The target was a ricin B lectin domain-containing protein from Streptomyces.

Target sequence: MLIRFATTGGSYVDVTGSGEHSDKNRWNCHGCGDASRSPEQSYLFRIRPDANDHAAACRAIPLT

Starting antibody Fv, numbered sequentially along each chain: VH: QVELVQSGAEVKKPGESLKISCKGSGYTSTDYYIGWVRQAPGKGLEWMGEILLRSGNTEYSPSFQGQVTISADKSISTAYLQWSSLKASDTAMYYCARAGISSTDFDYWGQGTLVTVSS VL: DIALTQPASVSGSPGQSITISCTGTSSDIGALDDVSWYQQHPGKAPKLMIYEVSKRASGVSNRFSGSKSGNTASLTISGLQAEDEADYYCSSVDLLEESIVFGGGTKLTVL

The predicted pose of the binder on its target:
Amino acid sequence: MLIRFATTGGSYVDVTGSGEHSDKNRWNCHGCGDASRSPEQSYLFRIRPDANDHAAACRAIPLT
Amino acid sequence: QVELVQSGAEVKKPGESLKISCKGSGYTSTDYYIGWVRQAPGKGLEWMGEILLRSGNTEYSPSFQGQVTISADKSISTAYLQWSSLKASDTAMYYCARAGISSTDFDYWGQGTLVTVSS
Amino acid sequence: DIALTQPASVSGSPGQSITISCTGTSSDIGALDDVSWYQQHPGKAPKLMIYEVSKRASGVSNRFSGSKSGNTASLTISGLQAEDEADYYCSSVDLLEESIVFGGGTKLTVL
């Protein structure tokens, strides 16, 4: 795990991958189940802002 | 069948505003980055920045940060490039291009929008 | 912005091979295998020829090949033909500036 953002809904968006020198990074949201796609993986400078914006807008609370 | 269609040529004066467009078809536009590339007359290609249509997230070249605004309307599969106050040095051809699987493989390009800024 | 360095012009005769160089730094060309090459004929949009250093785009002749060593990428065109006369641009990701950069372009003349 490289970065974790807290979501507005009280869950997390995790950024994972090979780090700042790779295009093999992705994000996943544990609140709503959304993830980075097309490309699923990219450079951290693309993935990090996208993950942060999702976290700021995601109100979903995972159901049991 | 993938196609990027840009708005028509523009003739402007210094200090005027301008917004040009790039509309994608034949693919799911919200899944792709659209980049903007400048080519001044007789000069090379310069990457200005990009936008992911799904989120509206942008990245700018340091040379163009604060000089232009990149935006999108994902409901009509369209990216925009705009200036609040044009300069004569903004005279150029402007291309939009779709980023492929890798960041630098622009596999489909628009036809270009010629912007002429003259006093 | 720091452009990738290409020769301003290159020439060759029909049937010959030529190589166009693209020199960057350890933060772009030298960092990753994310180098592309574009062909641009006068009045036309650029066309993707090579991506990921050495992979040919769909429909591109095997006369076009790409490689890199250290901070320098190369485009090689074998069996030169008149229609190969165009401008050629390399591109890479610049990890330090978090941006995409193009080379300055090379005019290929077929004599």

Nothing was measured in a laboratory; the structures and the effects described here were all computed predictions.

In the first step, when heavy Y33H and heavy R54K were applied to the binder, predicted binding stayed about flat. Histidine at heavy 33, in CDR-H1, lay against target R46 as the tyrosine had. In CDR-H2, heavy R54 had formed a salt bridge with target D50 and a hydrogen bond to the backbone of target R37. The lysine gave these up and paired with target D34, still close to the like charge of R37. One ion pair may have compensated for the other. The starting design remained the running best.

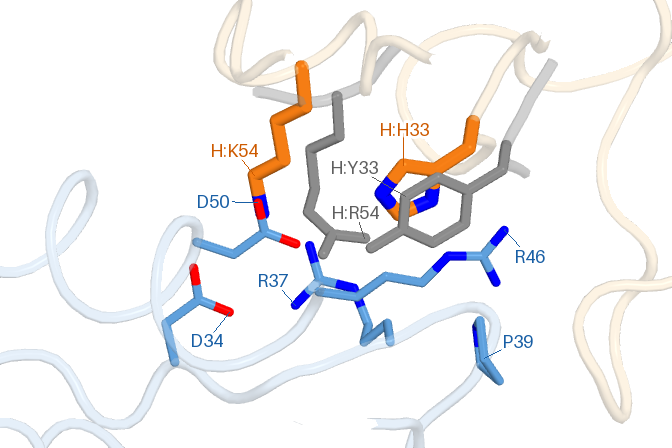
Heavy R54K and Y33H, with old side chains in gray, new ones in orange, and target D34, R37, P39, R46 and D50 in blue. Here and below, any dashes link polar atoms that lie close in one sampled model; the text counts only contacts that most of the models share.

With heavy R54E in place, the binder was predicted to underperform the running best. The glutamate variant could not be placed reliably, but it put a negative charge where arginine had paired with target D50. Since lysine had been tolerated, the position appeared to suit a positive charge. The arginine was retained.

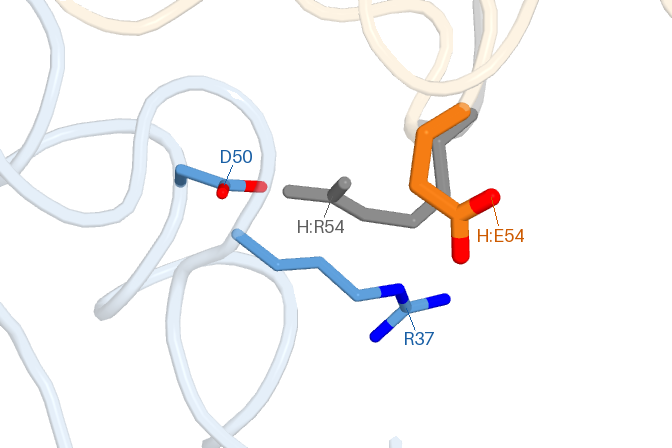
Heavy R54E laid onto the earlier design's pose, with target R37 and D50.

With heavy E50Q applied, modelled binding to the target was reduced. Heavy E50, in CDR-H2, had made a salt bridge with target R46. Glutamine has nearly the same shape without the charge, so the ion pair was probably what mattered, although the variant gave no dependable structure to confirm this. The replacement was dropped.

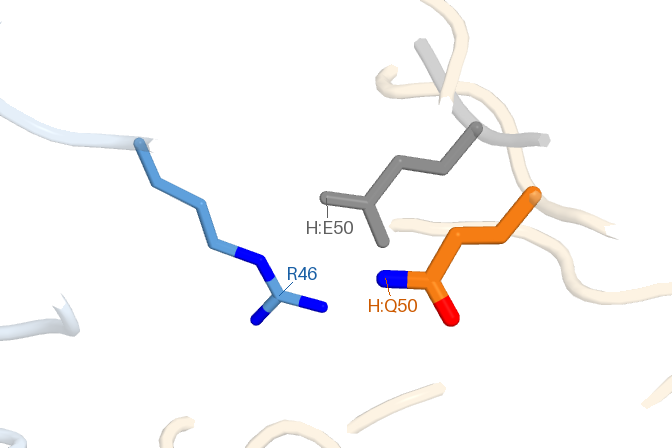
Heavy E50Q beside target R46.

When heavy D31Q and light D34E were applied together, predicted binding went down. Heavy D31, in CDR-H1, had formed a salt bridge with target R37 and rested on S38. Light D34, in CDR-L1, had lain against target Y43 and hydrogen-bonded to it, near the like charge of target D23. One replacement removed a charge and the other lengthened an acidic side chain. The resulting pose was uncertain, and this step could not separate their effects. Neither was kept.

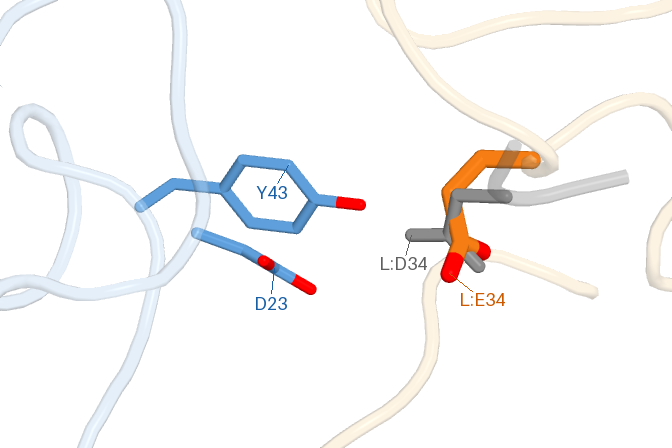
Light D34E with target D23 and Y43.

With heavy Y32D in place, the binder roughly matched the running best in the prediction. This CDR-H1 position only grazed target S38, whether it held tyrosine or aspartate. Such marginal contact may explain why a large change in chemistry had so little effect. The tyrosine stayed.

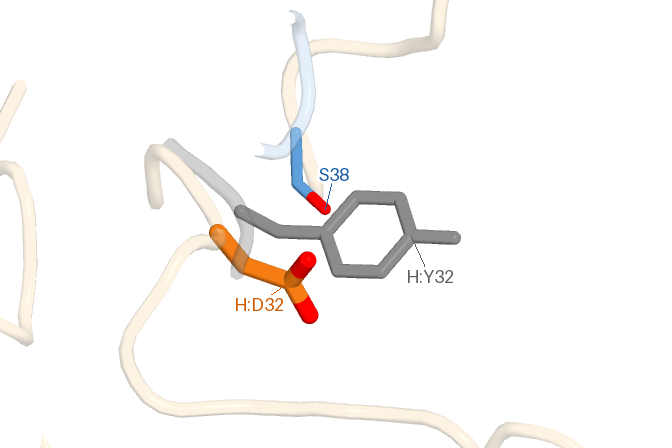
Heavy Y32D near target S38.

With heavy L52Q applied, binding was expected to be maintained. The leucine, in CDR-H2, had just reached target D50, and glutamine did no more. Its amide apparently found no useful hydrogen bond, and the running best was unchanged.

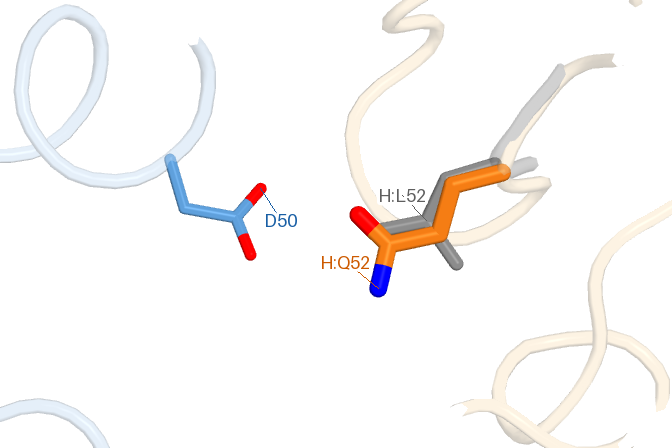
Heavy L52Q near target D50, with the old binder laid onto the new pose.

When heavy D31Q was applied alone, predicted binding fell. No trustworthy pose emerged, but a neutral amide could not reproduce the aspartate's salt bridge with target R37, and its extra length may have disturbed the fit against target S38. This replacement could therefore have accounted for the earlier loss alongside light D34E, whose own effect remained unknown. Heavy D31 was retained.

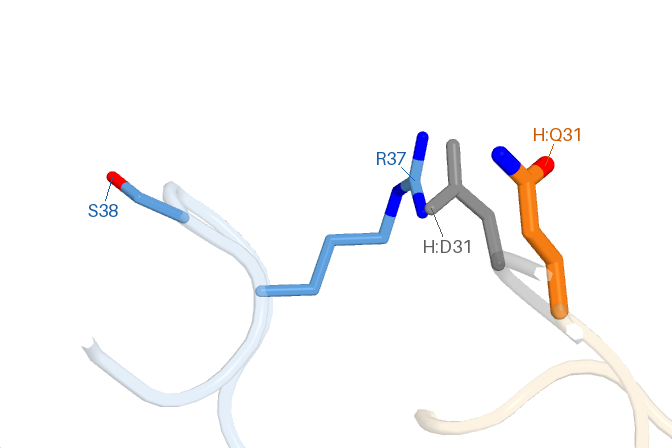
Heavy D31Q with target R37 and S38.

With heavy Y33W and heavy I101S in place, the binder was predicted to outperform the running best. Tryptophan kept the tyrosine's contact with target R46 and extended to E40. In CDR-H3, heavy I101 had brushed target P39, whereas the serine brushed K24. Nearby, heavy D31 and Y32 settled against target P39, and heavy L52 against target E40. A broad indole ring is a good partner for arginine, and the smaller serine may have let the loops adjust, but neither was tested alone. Both were carried forward.

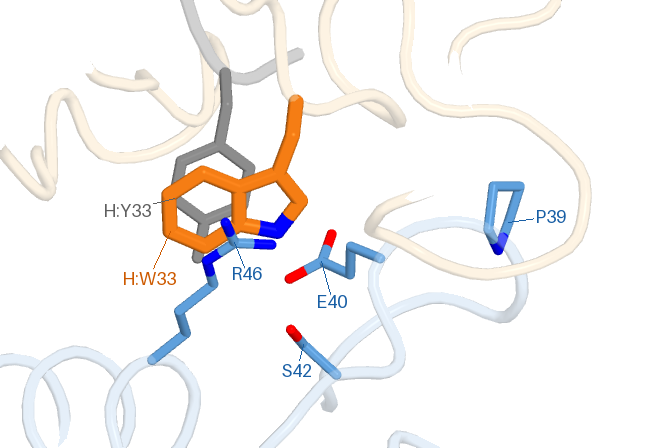
Heavy Y33W among target P39, E40, S42 and R46.

With heavy S102L applied to this new running best, computed binding was reduced. The serine, in CDR-H3, had made glancing contact with target D23 and K24. A bulkier, nonpolar leucine may have been ill suited to those charged neighbors, though its placement was too uncertain to tell. It was discarded.

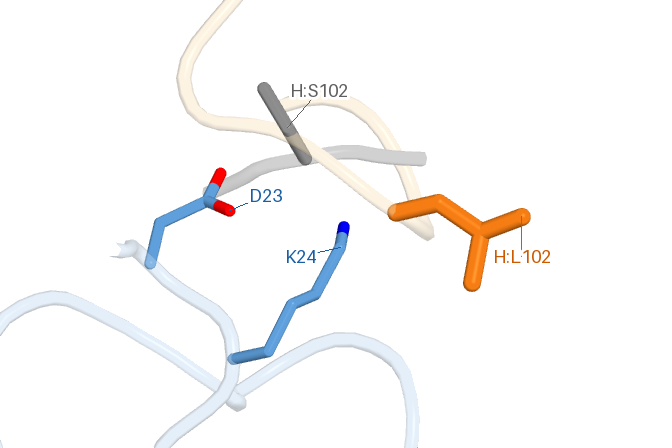
Heavy S102L laid onto the earlier design's pose, with target D23 and K24.

When heavy T30Y and heavy L52H were applied, predicted binding went down sharply. Heavy T30, in CDR-H1, had skimmed target R37 and E40, while heavy L52 had rested against that same E40. Introducing two rings may have crowded this area, but without a reliable structure the cause stayed open. Neither replacement was adopted.

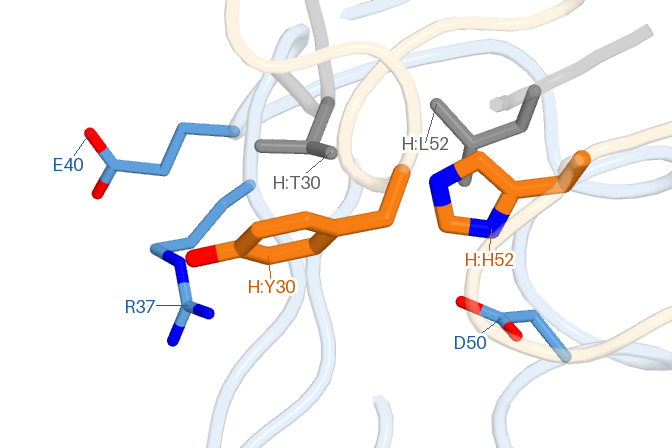
Heavy L52H and T30Y with target R37, E40 and D50.

With light E98Y in place, the modelled binder fell short of the running best. The glutamate, in CDR-L3, had lain against target F45. Tyrosine might seem a natural partner for phenylalanine, yet the variant had no well-defined pose, and the contacts did not explain the loss. The glutamate stayed.

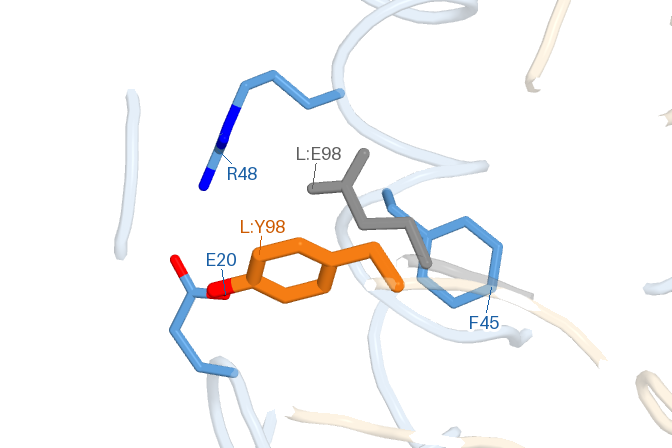
Light E98Y with target E20, F45 and R48.

With heavy E59I applied, predicted binding to the target was enhanced. Both side chains at this CDR-H2 position lay against target F45 and R46. The glutamate had formed no salt bridge with that arginine, so isoleucine probably supplied similar packing without the cost of partly burying a charge. The surrounding contacts also changed: heavy Y32 moved from target P39 to S38, heavy L52 moved from target E40 to D50, heavy D31 left target P39, and heavy N57 came against target P49. The replacement joined the running best.

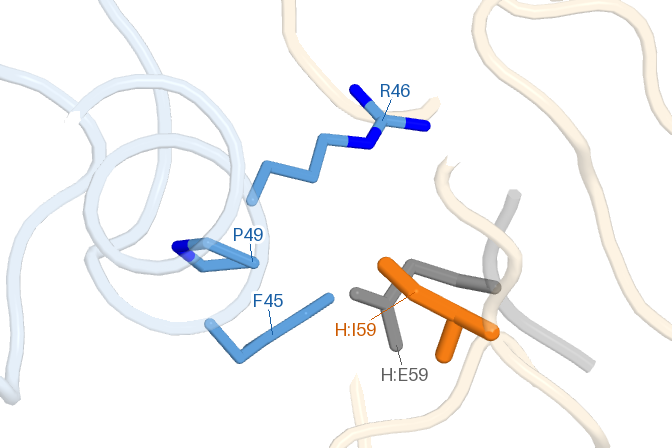
Heavy E59I with target F45, R46 and P49.

When heavy L52H was applied by itself, computed binding went down. Histidine preserved the leucine's contact with target D50 and added a hydrogen bond to it. Heavy S55 also gained a hydrogen bond to target D50, and heavy S103 to target R46. However, heavy R54 lost its salt bridge with target D50, which suggested that the new bonds did not repay the displaced ion pair. The leucine was kept.

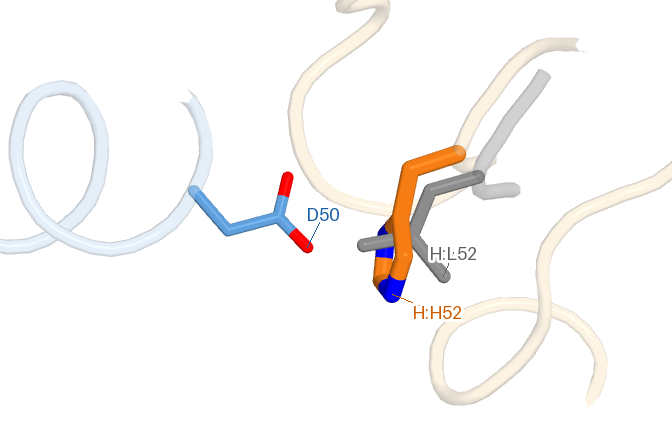
Heavy L52H beside target D50.

With heavy N57K in place, the binder was expected to underperform the running best. The asparagine, in CDR-H2, had sat against target P49 and hydrogen-bonded to both its backbone and target D53. Lysine still touched the proline and made a salt bridge with the aspartate, but lost the backbone bond. A long, flexible side chain may have fitted poorly here despite its complementary charge. It was not carried forward.

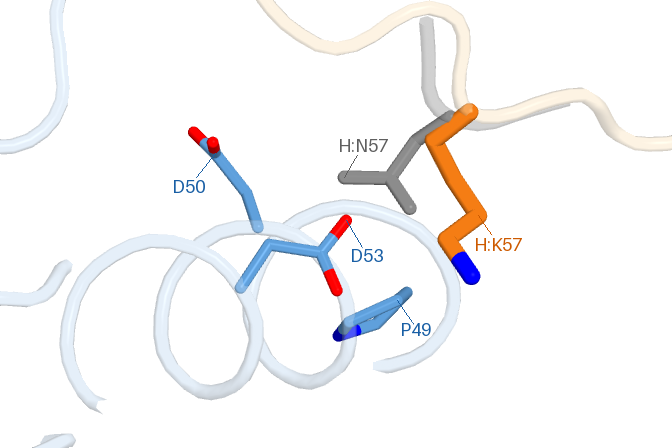
Heavy N57K with target P49, D50 and D53.

With heavy S55R and light L32F applied, predicted binding was greatly reduced. Heavy S55, in CDR-H2, had scarcely reached target D53, whereas arginine lay on target W27 and formed salt bridges with target D34 and D50. In CDR-L1, phenylalanine kept the leucine's contact with target Y43 and added H21. Meanwhile heavy Y32, L52 and N57 lost their packing against target S38, D50 and P49, respectively. The larger side chains may have made their contacts at the expense of the surrounding fit. Neither could be blamed individually, and both were dropped.

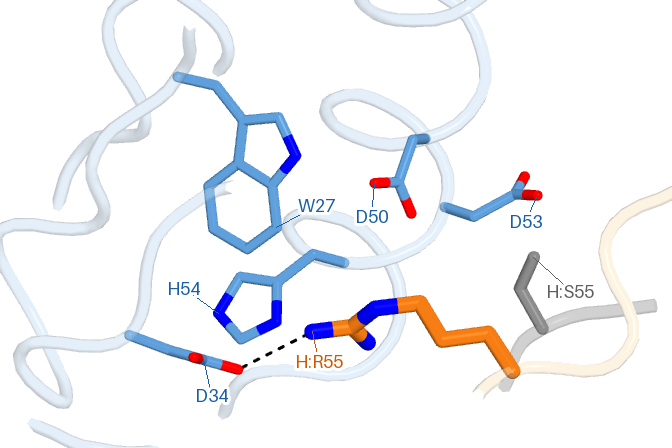
Heavy S55R among target W27, D34, D50, D53 and H54.

When heavy N57T was applied, predicted binding went up. Threonine kept the asparagine's hydrogen bond to target D53 and its packing against P49, and also lay against target D50. Elsewhere, light L32 met target S22, and light E98 came near the like charge of target E20. Threonine, like lysine, gave up the backbone bond to target P49, so that loss alone was unlikely to explain the lysine result. A compact polar side chain seemed to suit the site, and this one entered the running best.

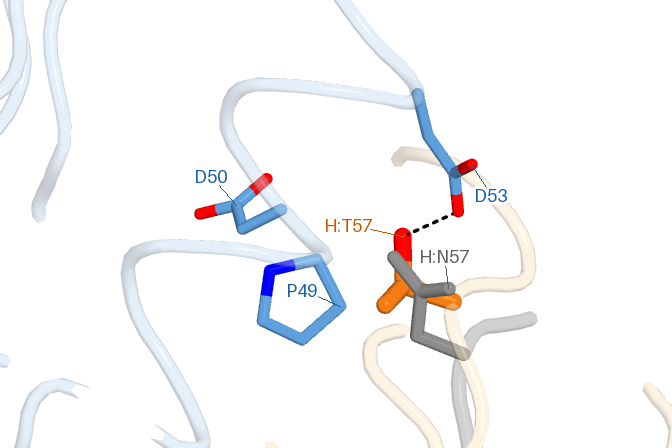
Heavy N57T with target P49, D50 and D53.

With heavy T104V in place, the binder was predicted to be about level with the running best. Neither residue at this CDR-H3 position made persistent contact with the target, and the two are similar in shape. Heavy I59 gained contact with target P49 while light L32 left target S22, with no evident net effect. The threonine remained.

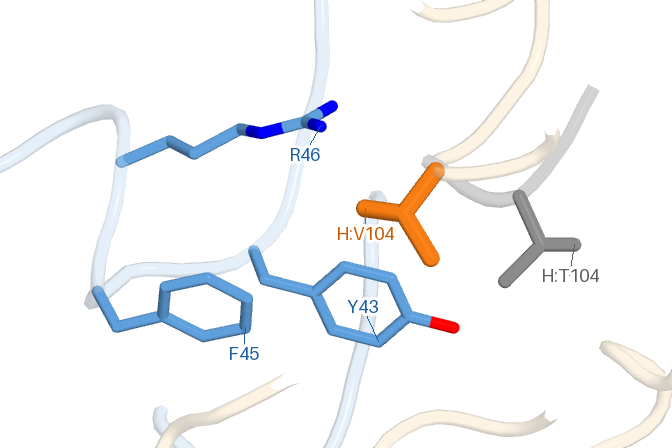
Heavy T104V with target Y43, F45 and R46.

With light V93W applied, modelled binding was enhanced. The valine, in CDR-L3, had touched target Y43 and F45. Tryptophan engaged only F45, and the binder shifted on the target. Heavy D31 traded its packing against target R37 for packing and a hydrogen bond with S38, and heavy I59 reached target P49. Heavy Y32 and L52 drew away from target S38 and D50, respectively. The gain may have come from the pairing of aromatic rings, from the new seating, or from both. The replacement was kept.

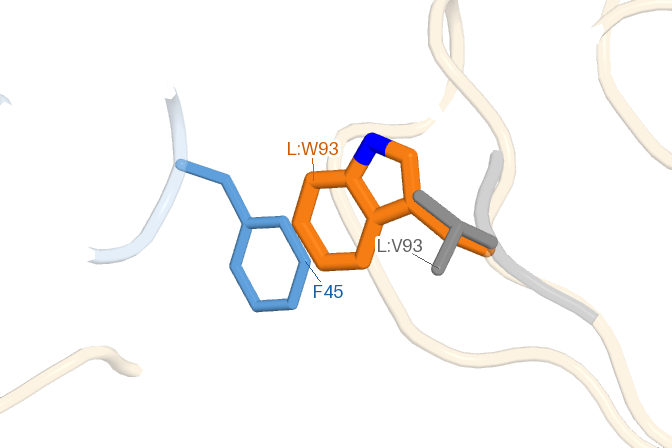
Light V93W beside target F45, with the old binder laid onto the new pose.

The best design overall carried heavy Y33W, N57T, E59I and I101S together with light V93W. It was predicted to bind far better than the starting design, and its interface was modelled with confidence.

Final design: VH: QVELVQSGAEVKKPGESLKISCKGSGYTSTDYWIGWVRQAPGKGLEWMGEILLRSGTTIYSPSFQGQVTISADKSISTAYLQWSSLKASDTAMYYCARAGSSSTDFDYWGQGTLVTVSS VL: DIALTQPASVSGSPGQSITISCTGTSSDIGALDDVSWYQQHPGKAPKLMIYEVSKRASGVSNRFSGSKSGNTASLTISGLQAEDEADYYCSSWDLLEESIVFGGGTKLTVL

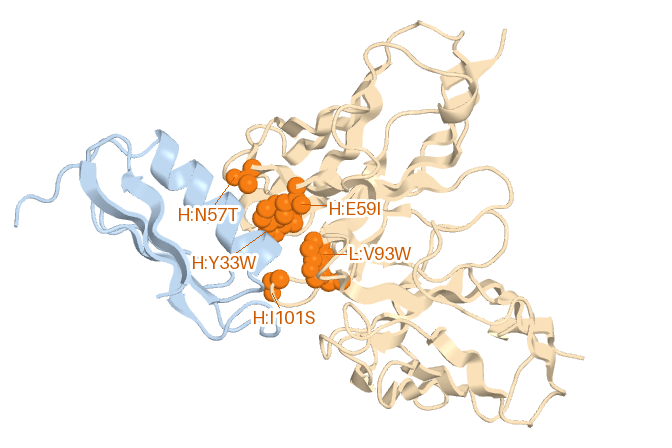
The whole final complex, with the target in pale blue, the binder in pale orange, and side chains that differ from the start as orange spheres.

Taken together, the predictions favored a binder that covered target Y43, F45, R46 and P49 with nonpolar and aromatic side chains. Light W93 met target F45, heavy I59 spanned target F45, R46 and P49, and light L32 lay against target H21 and Y43, with light D34 hydrogen-bonding to that tyrosine. Target R46 was best served by an acid at heavy 50 and a ring at heavy 33, although the benefit of tryptophan there was seen only together with serine at heavy 101.

Around this center, the predictions favored particular polar residues: aspartate at heavy 31 beside target S38, a compact threonine at heavy 57 against target P49 and D53, and a positive side chain at heavy 54. That arginine bonded to the backbone of target R37 in the final model, though it no longer paired with target D50.

The changes they disfavored were neutralizing heavy D31 or E50, reversing the charge at heavy 54, and placing histidine at heavy 52, lysine at heavy 57, leucine at heavy 102 or tyrosine at light 98. The steepest predicted losses came from pairs that added bulk, heavy T30Y with L52H and heavy S55R with light L32F. Extra salt bridges and hydrogen bonds were no guarantee of improvement, and the predictions more often favored refining the packing at positions that already faced target F45, R46 and P49.